# Shaping a minibinder against an archaeal thioredoxin

The target is a probable thioredoxin from *Methanothermobacter thermautotrophicus*. Its binding site combines largely hydrophobic loops, a charged helix and a neighbouring strand.

Target sequence: VVNIEVFTSPTCPYCPMAIEVVDEAKKEFGDKIDVEKIDIMVDREKAIEYGLMAVPAIAINGVVRFVGAPSREELFEAINDEME

Starting binder, 66 residues: SNPREAAMNFYRALKEAEPSEEELERFAREAVRKQRRAAEIFVEVLEEEGIDDEIYRVAKRVLEEQ

Here is the predicted structure of the unmutated complex.
Amino acid sequence: VVNIEVFTSPTCPYCPMAIEVVDEAKKEFGDKIDVEKIDIMVDREKAIEYGLMAVPAIAINGVVRFVGAPSREELFEAINDEME
Amino acid sequence: SNPREAAMNFYRALKEAEPSEEELERFAREAVRKQRRAAEIFVEVLEEEGIDDEIYRVAKRVLEEQ
């Protein structure tokens, strides 16, 4: 199971786009991925732990792989790479 | 997407959260250790915007120390 964490803030204008792409990934990959949506203002400790200086951001299996909202193709490729 | 816009979004979130200096130092140290390029962009963007508050000064200091 590949873990996906999408980091957002309440006022971030591009965060809805990142959430949309992650939601598409959940529909495509189903039970092969776990998706967690994290508000950096609620879980500050996790934001610090990951060394975040940007939102939106997406971590795959605990490693920040995207800063900003990736395309569907970019995200899906990264997920597939983790399943090898 | 645009890493510079993402950095500015993070700054706005931090400013609204009103973090202590200790919390800011923790953010900056982990960022430099794990995401050095993102920390560099963050400082650079804030400099371009003319921001000279505690958030900027802590981030700049930590980046230069490490």

All structures and outcomes here are computed predictions, untested by experiment. Substitutions are always in the binder, and each variant is built on and compared with the incumbent, the best design so far.

## The target's charged helix

Q: What does F27I do, where binder Phe27 rests against target Ala47 and Ile48?

A: It is predicted to be harmless, and the incumbent stays. Ile27 keeps only the Ile48 contact, and some hydrogen bonds elsewhere disappear. An aromatic ring seems unnecessary here.

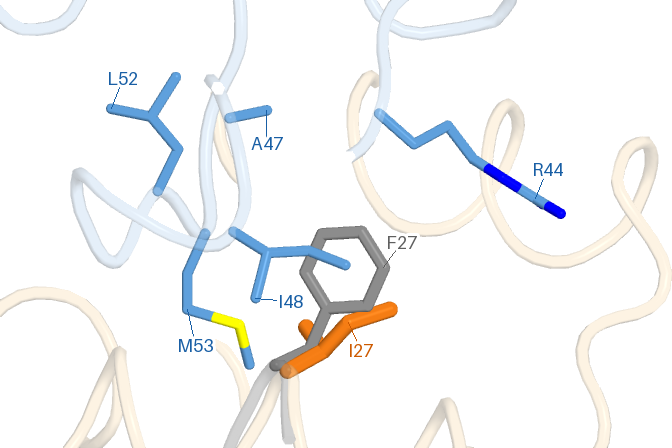
F27I, with the old side chain gray, the new one orange, and target residues including Ala47 and Ile48 blue. Dashes in these pictures mark polar contacts in a single prediction; the discussion ignores those that don't recur across predictions.

Q: Binder Glu23 forms a salt bridge with target Arg44, Glu30 touches target Ile48, and Ala39 grazes target Met53. What follows from E23D, E30Y and A39L?

A: The modelled interface holds level, so nothing is adopted. Asp23 keeps the bridge but lies near the like charge of target Glu45. That may offset the gains as Tyr30 reaches target Glu49 and Leu39 settles against Met53.

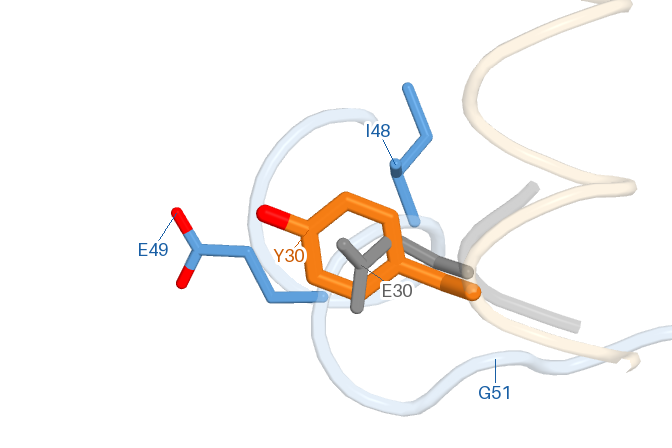
E30Y beside target Ile48, Glu49 and Gly51.

Q: What about E23A, R26K and F27V, at positions that pair with target Arg44 and Glu45 and cover Ala47 and Ile48?

A: The modelled interface deteriorates sharply, and the binder cannot be placed reliably. Removing an acid while shrinking a hydrophobic side chain may undermine its hold on this helix.

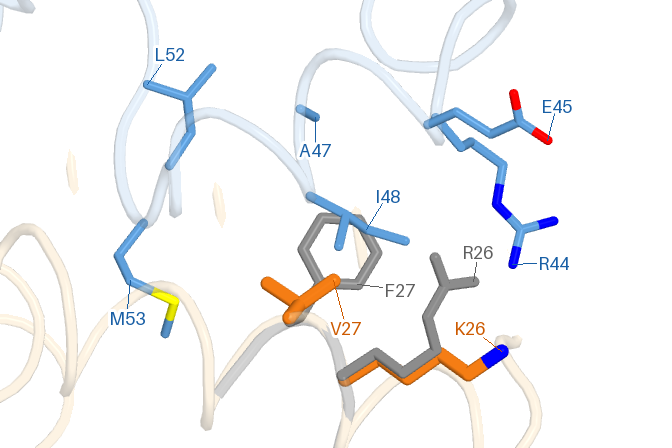
F27V and R26K near target Arg44, Glu45 and Ile48.

## The target's loops and their rim

Q: Binder Asn9 touches target Cys12 and hydrogen-bonds to the Val55 backbone. Phe10 nestles among target Ile40 and Leu52 through Val55, while Ala17 meets target Met41 and Arg44. How do N9F, F10Y and A17Q fare?

A: Together they are predicted to be harmful. Phe9 trades its hydrogen bond for contact with target Pro13 and Tyr14, while Tyr10 and Gln17 bond to the backbones of target Leu52 and Ile40. Burying a hydroxyl in a hydrophobic pocket may cost more than its bond repays, though that effect is not isolated.

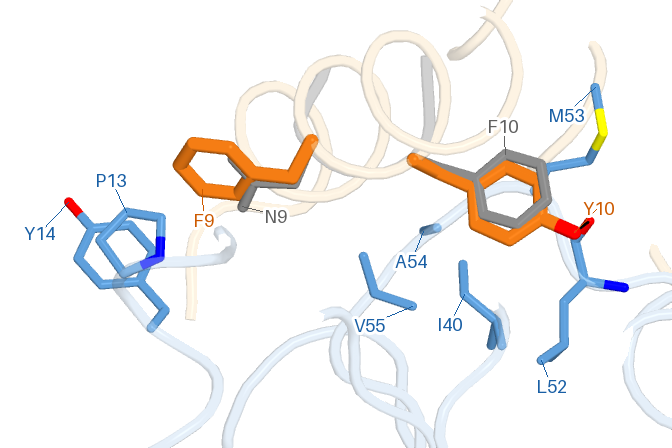
F10Y and N9F among target Pro13, Tyr14, Ile40 and Leu52.

Q: Binder Ala13 skims target Ser9, Ile40 and Met41, Glu16 skims target Thr11, and Glu30 leans on target Ile48. What comes of A13M, E16Y and E30W?

A: The set is predicted to be very harmful, leaving no dependable binding arrangement. All these side chains grow, so crowding is a plausible cause.

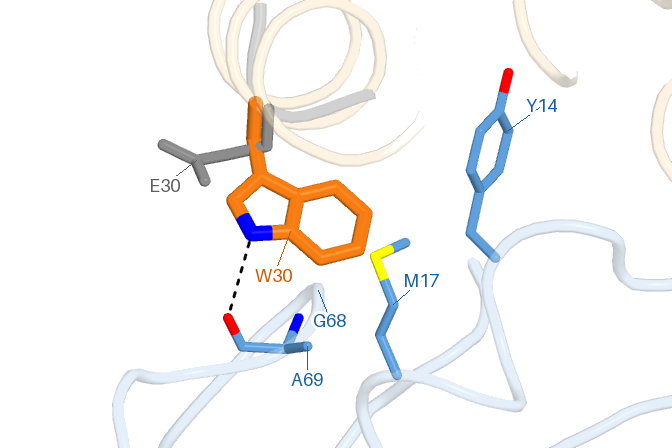
E30W with target Tyr14, Met17 and Ala69, the incumbent overlaid on the variant's pose.

Q: And A13L, E30Y and A31V, which revisit positions 13 and 30 and replace an alanine lying against target Gly51 and Met53?

A: The modelled interface deteriorates severely, and the binder's placement becomes uncertain. Since Tyr30 is tolerated in another combination, bulk at position 13 or 31 is the likelier problem.

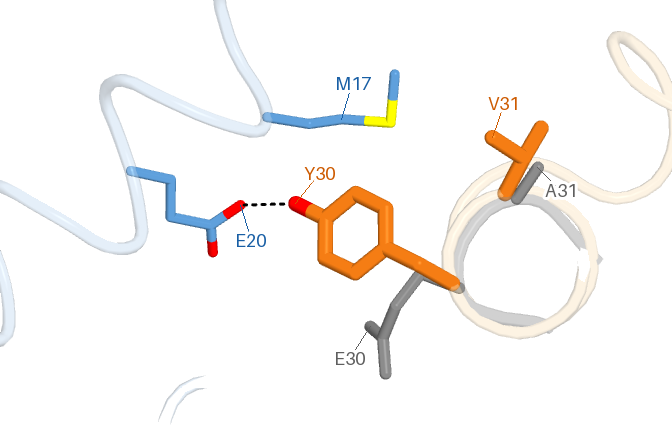
E30Y and A31V with target Met17 and Glu20, the incumbent overlaid on the variant's pose.

Q: What does N9M do alone, replacing the asparagine that meets target Cys12 and Val55?

A: It is predicted to be harmless but is not kept. Met9 spreads across target Cys12, Pro13 and Tyr14, perhaps just compensating for hydrogen bonds lost to Val55 and elsewhere.

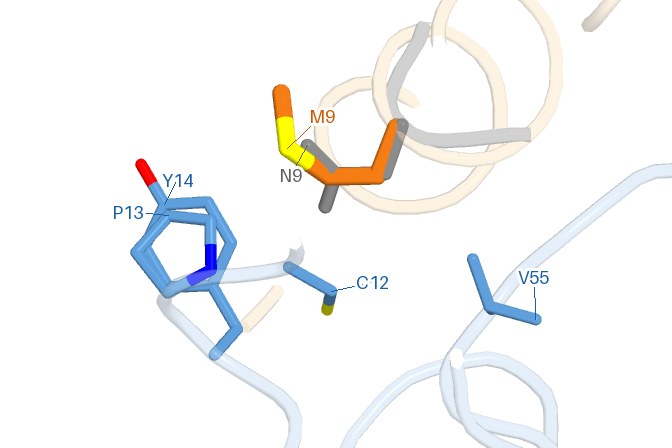
N9M beside target Cys12, Pro13, Tyr14 and Val55.

Q: Binder Ala7 brushes target Met53 and Ala54, Ala17 meets target Met41 and Arg44, and Glu30 touches target Ile48. What about A7M, A17Q and E30I?

A: The modelled interface is no better or worse, and the incumbent remains. Met7 stays peripheral, Ile30 keeps the Ile48 contact, and Gln17 bonds to target Arg44 and the Ile40 backbone. Losses elsewhere, including binder Gln35 leaving target Val64, may cancel the gains.

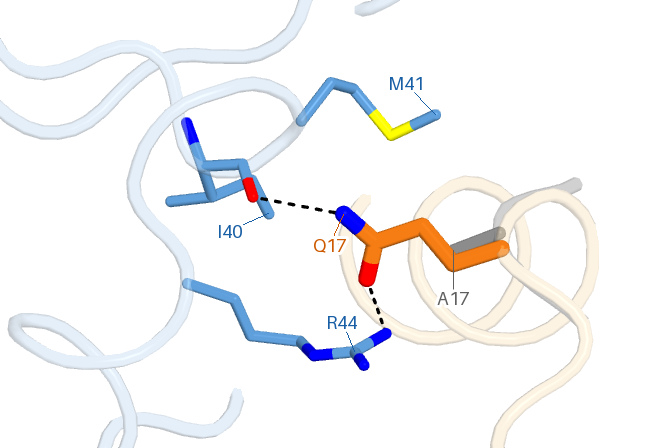
A17Q beside target Ile40, Met41 and Arg44.

Q: What happens when N9E puts an acid where binder Asn9 meets target Cys12 and Val55?

A: The modelled interface improves, making this variant the incumbent. Glu9 touches target Cys12, Pro13 and Tyr14, just as methionine and phenylalanine do, so packing alone does not explain the gain. Its charge may suit the start of the target helix here, where backbone amides tend to favor anions.

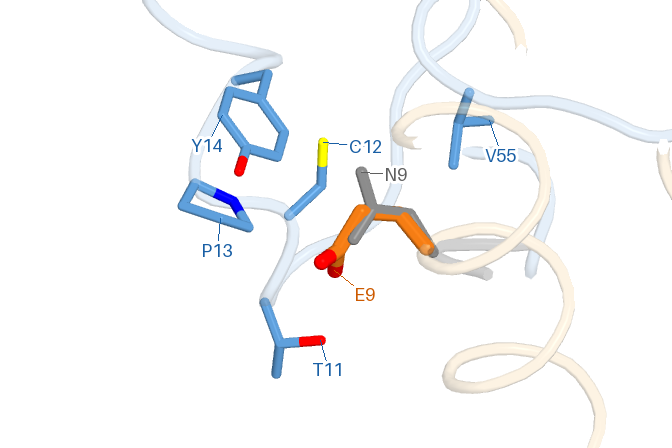
N9E beside target Thr11, Cys12, Pro13 and Tyr14.

## The target's strand and the flanks of the site

Q: Binder Pro3 grazes target Val67, Phe27 covers target Ala47 and Ile48, and Lys34 bonds to the backbone of target Glu49. How do P3E, F27I and K34R fare?

A: They are predicted to be helpful, and all are carried forward. Glu3 lies against Val67, Ile27 retains Ile48, and Arg34 keeps the hydrogen bond while reaching target Tyr50 and Gly51. F27I alone is neutral in the starting design, which suggests that the gain involves the other substitutions.

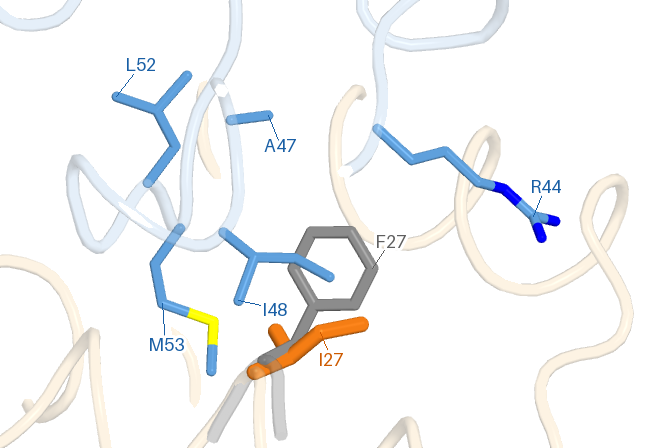
F27I near target Ala47, Ile48 and Leu52.

Q: Binder Glu3 touches target Val67, Ala6 shares a backbone hydrogen bond with target Val55, and Ala13 skims target Ser9, Ile40 and Met41. What do E3H, A6M and A13V bring?

A: The modelled interface deteriorates greatly. His3 has no stable partner, although Met6 reaches target Val55, Pro56 and Gly68, and Val13 presses on Ile40 and Met41. Larger side chains may disturb the seating of the binder's first helix despite adding contacts.

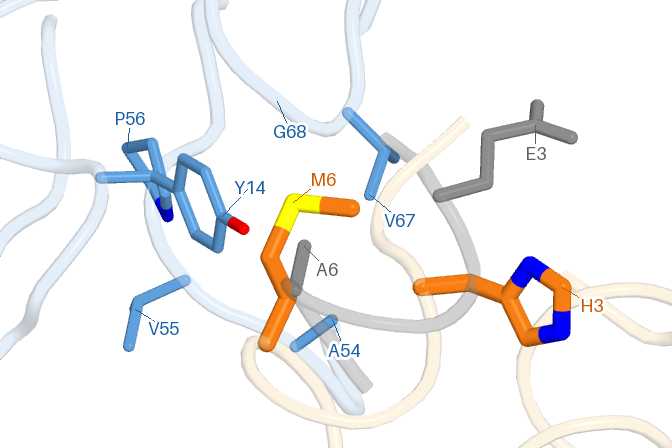
A6M and E3H near target Val55, Pro56, Val67 and Gly68.

Q: Binder Ile27 contacts target Ile48, Gln35 contacts target Gly51 and Val64, and Phe42 contacts target Met53. What about I27L, Q35F and F42L?

A: This combination is predicted to be harmful. Leu27 extends to target Gly51, Leu52 and Met53, Phe35 exchanges Gly51 for target Val67, and Leu42 stays on Met53. Contacts lost elsewhere, including binder Glu9 with target Cys12, suggest a shift in the overall fit.

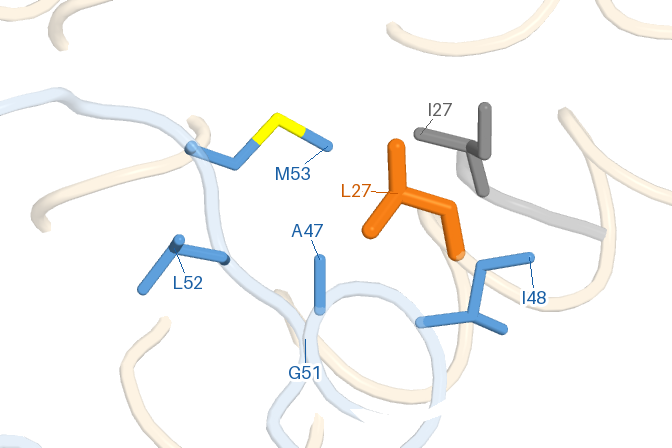
I27L among target Ile48, Gly51, Leu52 and Met53.

Q: Binder Glu9 touches target Cys12 and Pro13, Arg26 pairs with target Glu45 and rests on Ile48, and binder Arg33 has no lasting partner. What follows from E9D, R26E and R33A?

A: They are predicted to be harmless, and the incumbent stands. Asp9 preserves both charge and contacts, Ala33 stays clear of the target, and Glu26 keeps Ile48 without the salt bridge. That bridge therefore appears dispensable.

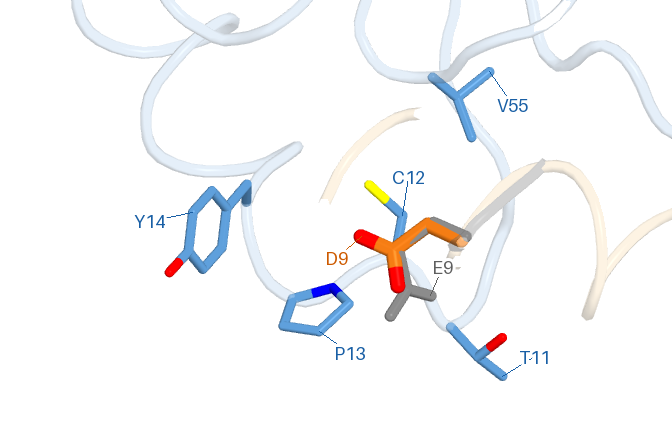
E9D beside target Cys12 and Pro13.

Q: Binder Asn2 touches target Gly68 and bonds to the Ala69 backbone, Glu23 pairs with target Arg44, and Gln35 meets target Gly51 and Val64. What do N2D, E23A and Q35N do?

A: The modelled interface deteriorates steeply. Asp2 retains only glancing contact, while Ala23 and Asn35 disengage. Releasing several separate anchors probably explains the drop, though their shares are unknown.

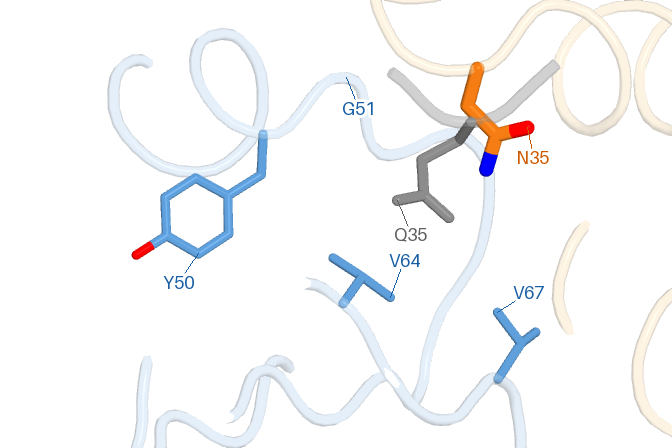
Q35N near target Gly51, Val64 and Val67.

## Around target Met53 and Met41

Q: Binder Phe42 lies against target Met53. What is the effect of F42V?

A: It is predicted to be harmful. Val42 still touches Met53, but binder Glu3 loses target Val67. A small, branched side chain may cover methionine less well than a ring, or support the binder's helix less well.

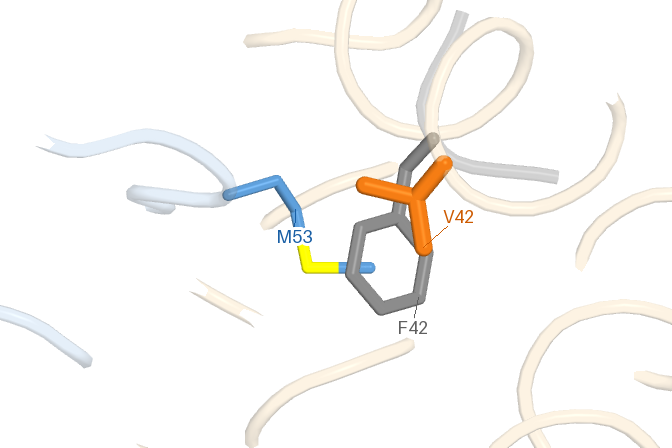
F42V beside target Met53.

Q: Binder Ala17 now only brushes target Met41 and Arg44, Glu23 pairs with that arginine, and Gln35 meets target Gly51 and Val64. How do A17Y, E23Q and Q35M fare?

A: They are predicted to be strongly harmful. Tyr17 engages Met41 and Arg44, and Met35 adds target Leu52, but neutral Gln23 loses the salt bridge. Every variant lacking an acid at position 23 fares very poorly, which implicates that charge, although it is never removed alone.

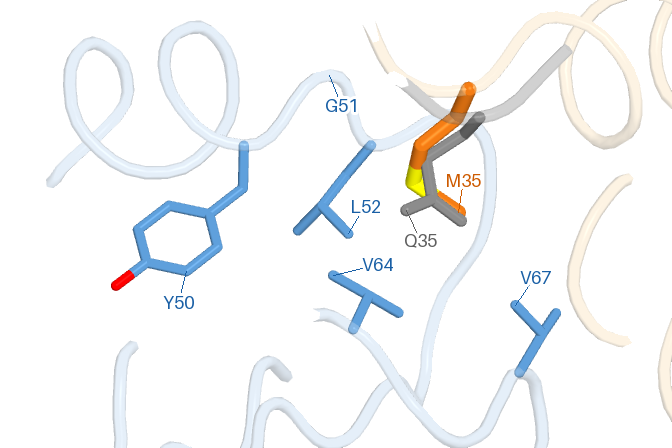
Q35M near target Gly51, Leu52 and Val64.

Q: Binder Ala31 touches target Met53, while binder Met8 and Val58 make no consistent target contact. What comes of M8R, A31G and V58I?

A: The modelled interface improves, and this variant becomes the incumbent. Gly31 only grazes target Gly51 and Met53, while binder Ala17 and Ala39 settle onto target Met41 and Met53, respectively. Removing a methyl group may allow a closer fit, but Arg8 and Ile58, still off the interface, could contribute through the binder's fold.

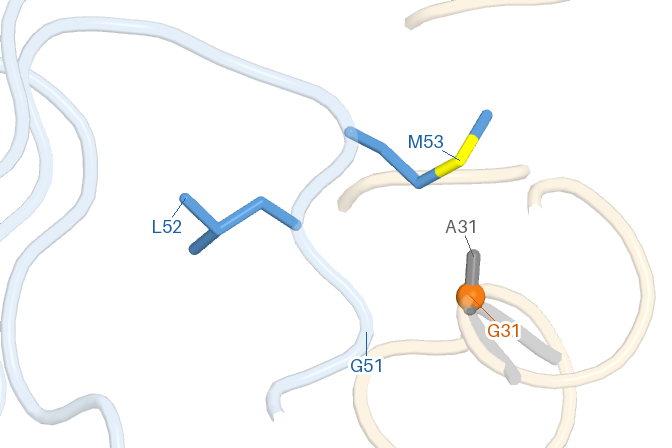
A31G beside target Gly51, Leu52 and Met53.

## The whole interface

The best design carries P3E, M8R, N9E, F27I, A31G, K34R and V58I. Its interface is confidently modelled and predicted to be far better than the starting one.

Final sequence: SNEREAAREFYRALKEAEPSEEELERIAREGVRRQRRAAEIFVEVLEEEGIDDEIYRIAKRVLEEQ

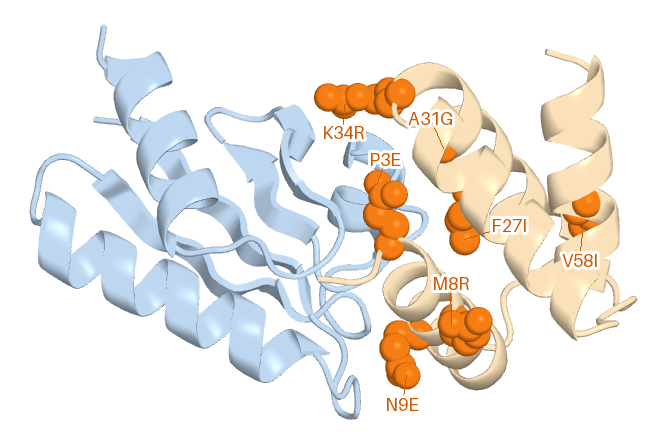
The final complex, with the target pale blue, the binder pale orange and substituted side chains as orange spheres.

The predictions favor a hydrophobic centre, with binder Phe10 among target Ile40 and Leu52 through Val55, Phe42 on target Met53, and isoleucine or phenylalanine at position 27 on target Ile48. Around it, they favor acids at position 9, beside target Cys12 and Pro13, and at position 23, facing target Arg44. Binder Glu3, Arg34 and Gln35 supply long polar side chains along the rim, and Ala6 bonds through its backbone to target Val55.

The predictions disfavor valine at binder position 42. On evidence from combined substitutions only, they also disfavor neutralizing position 23, adding a hydroxyl at 10, replacing Gln35, and enlarging the small residues at 6, 13 and 31.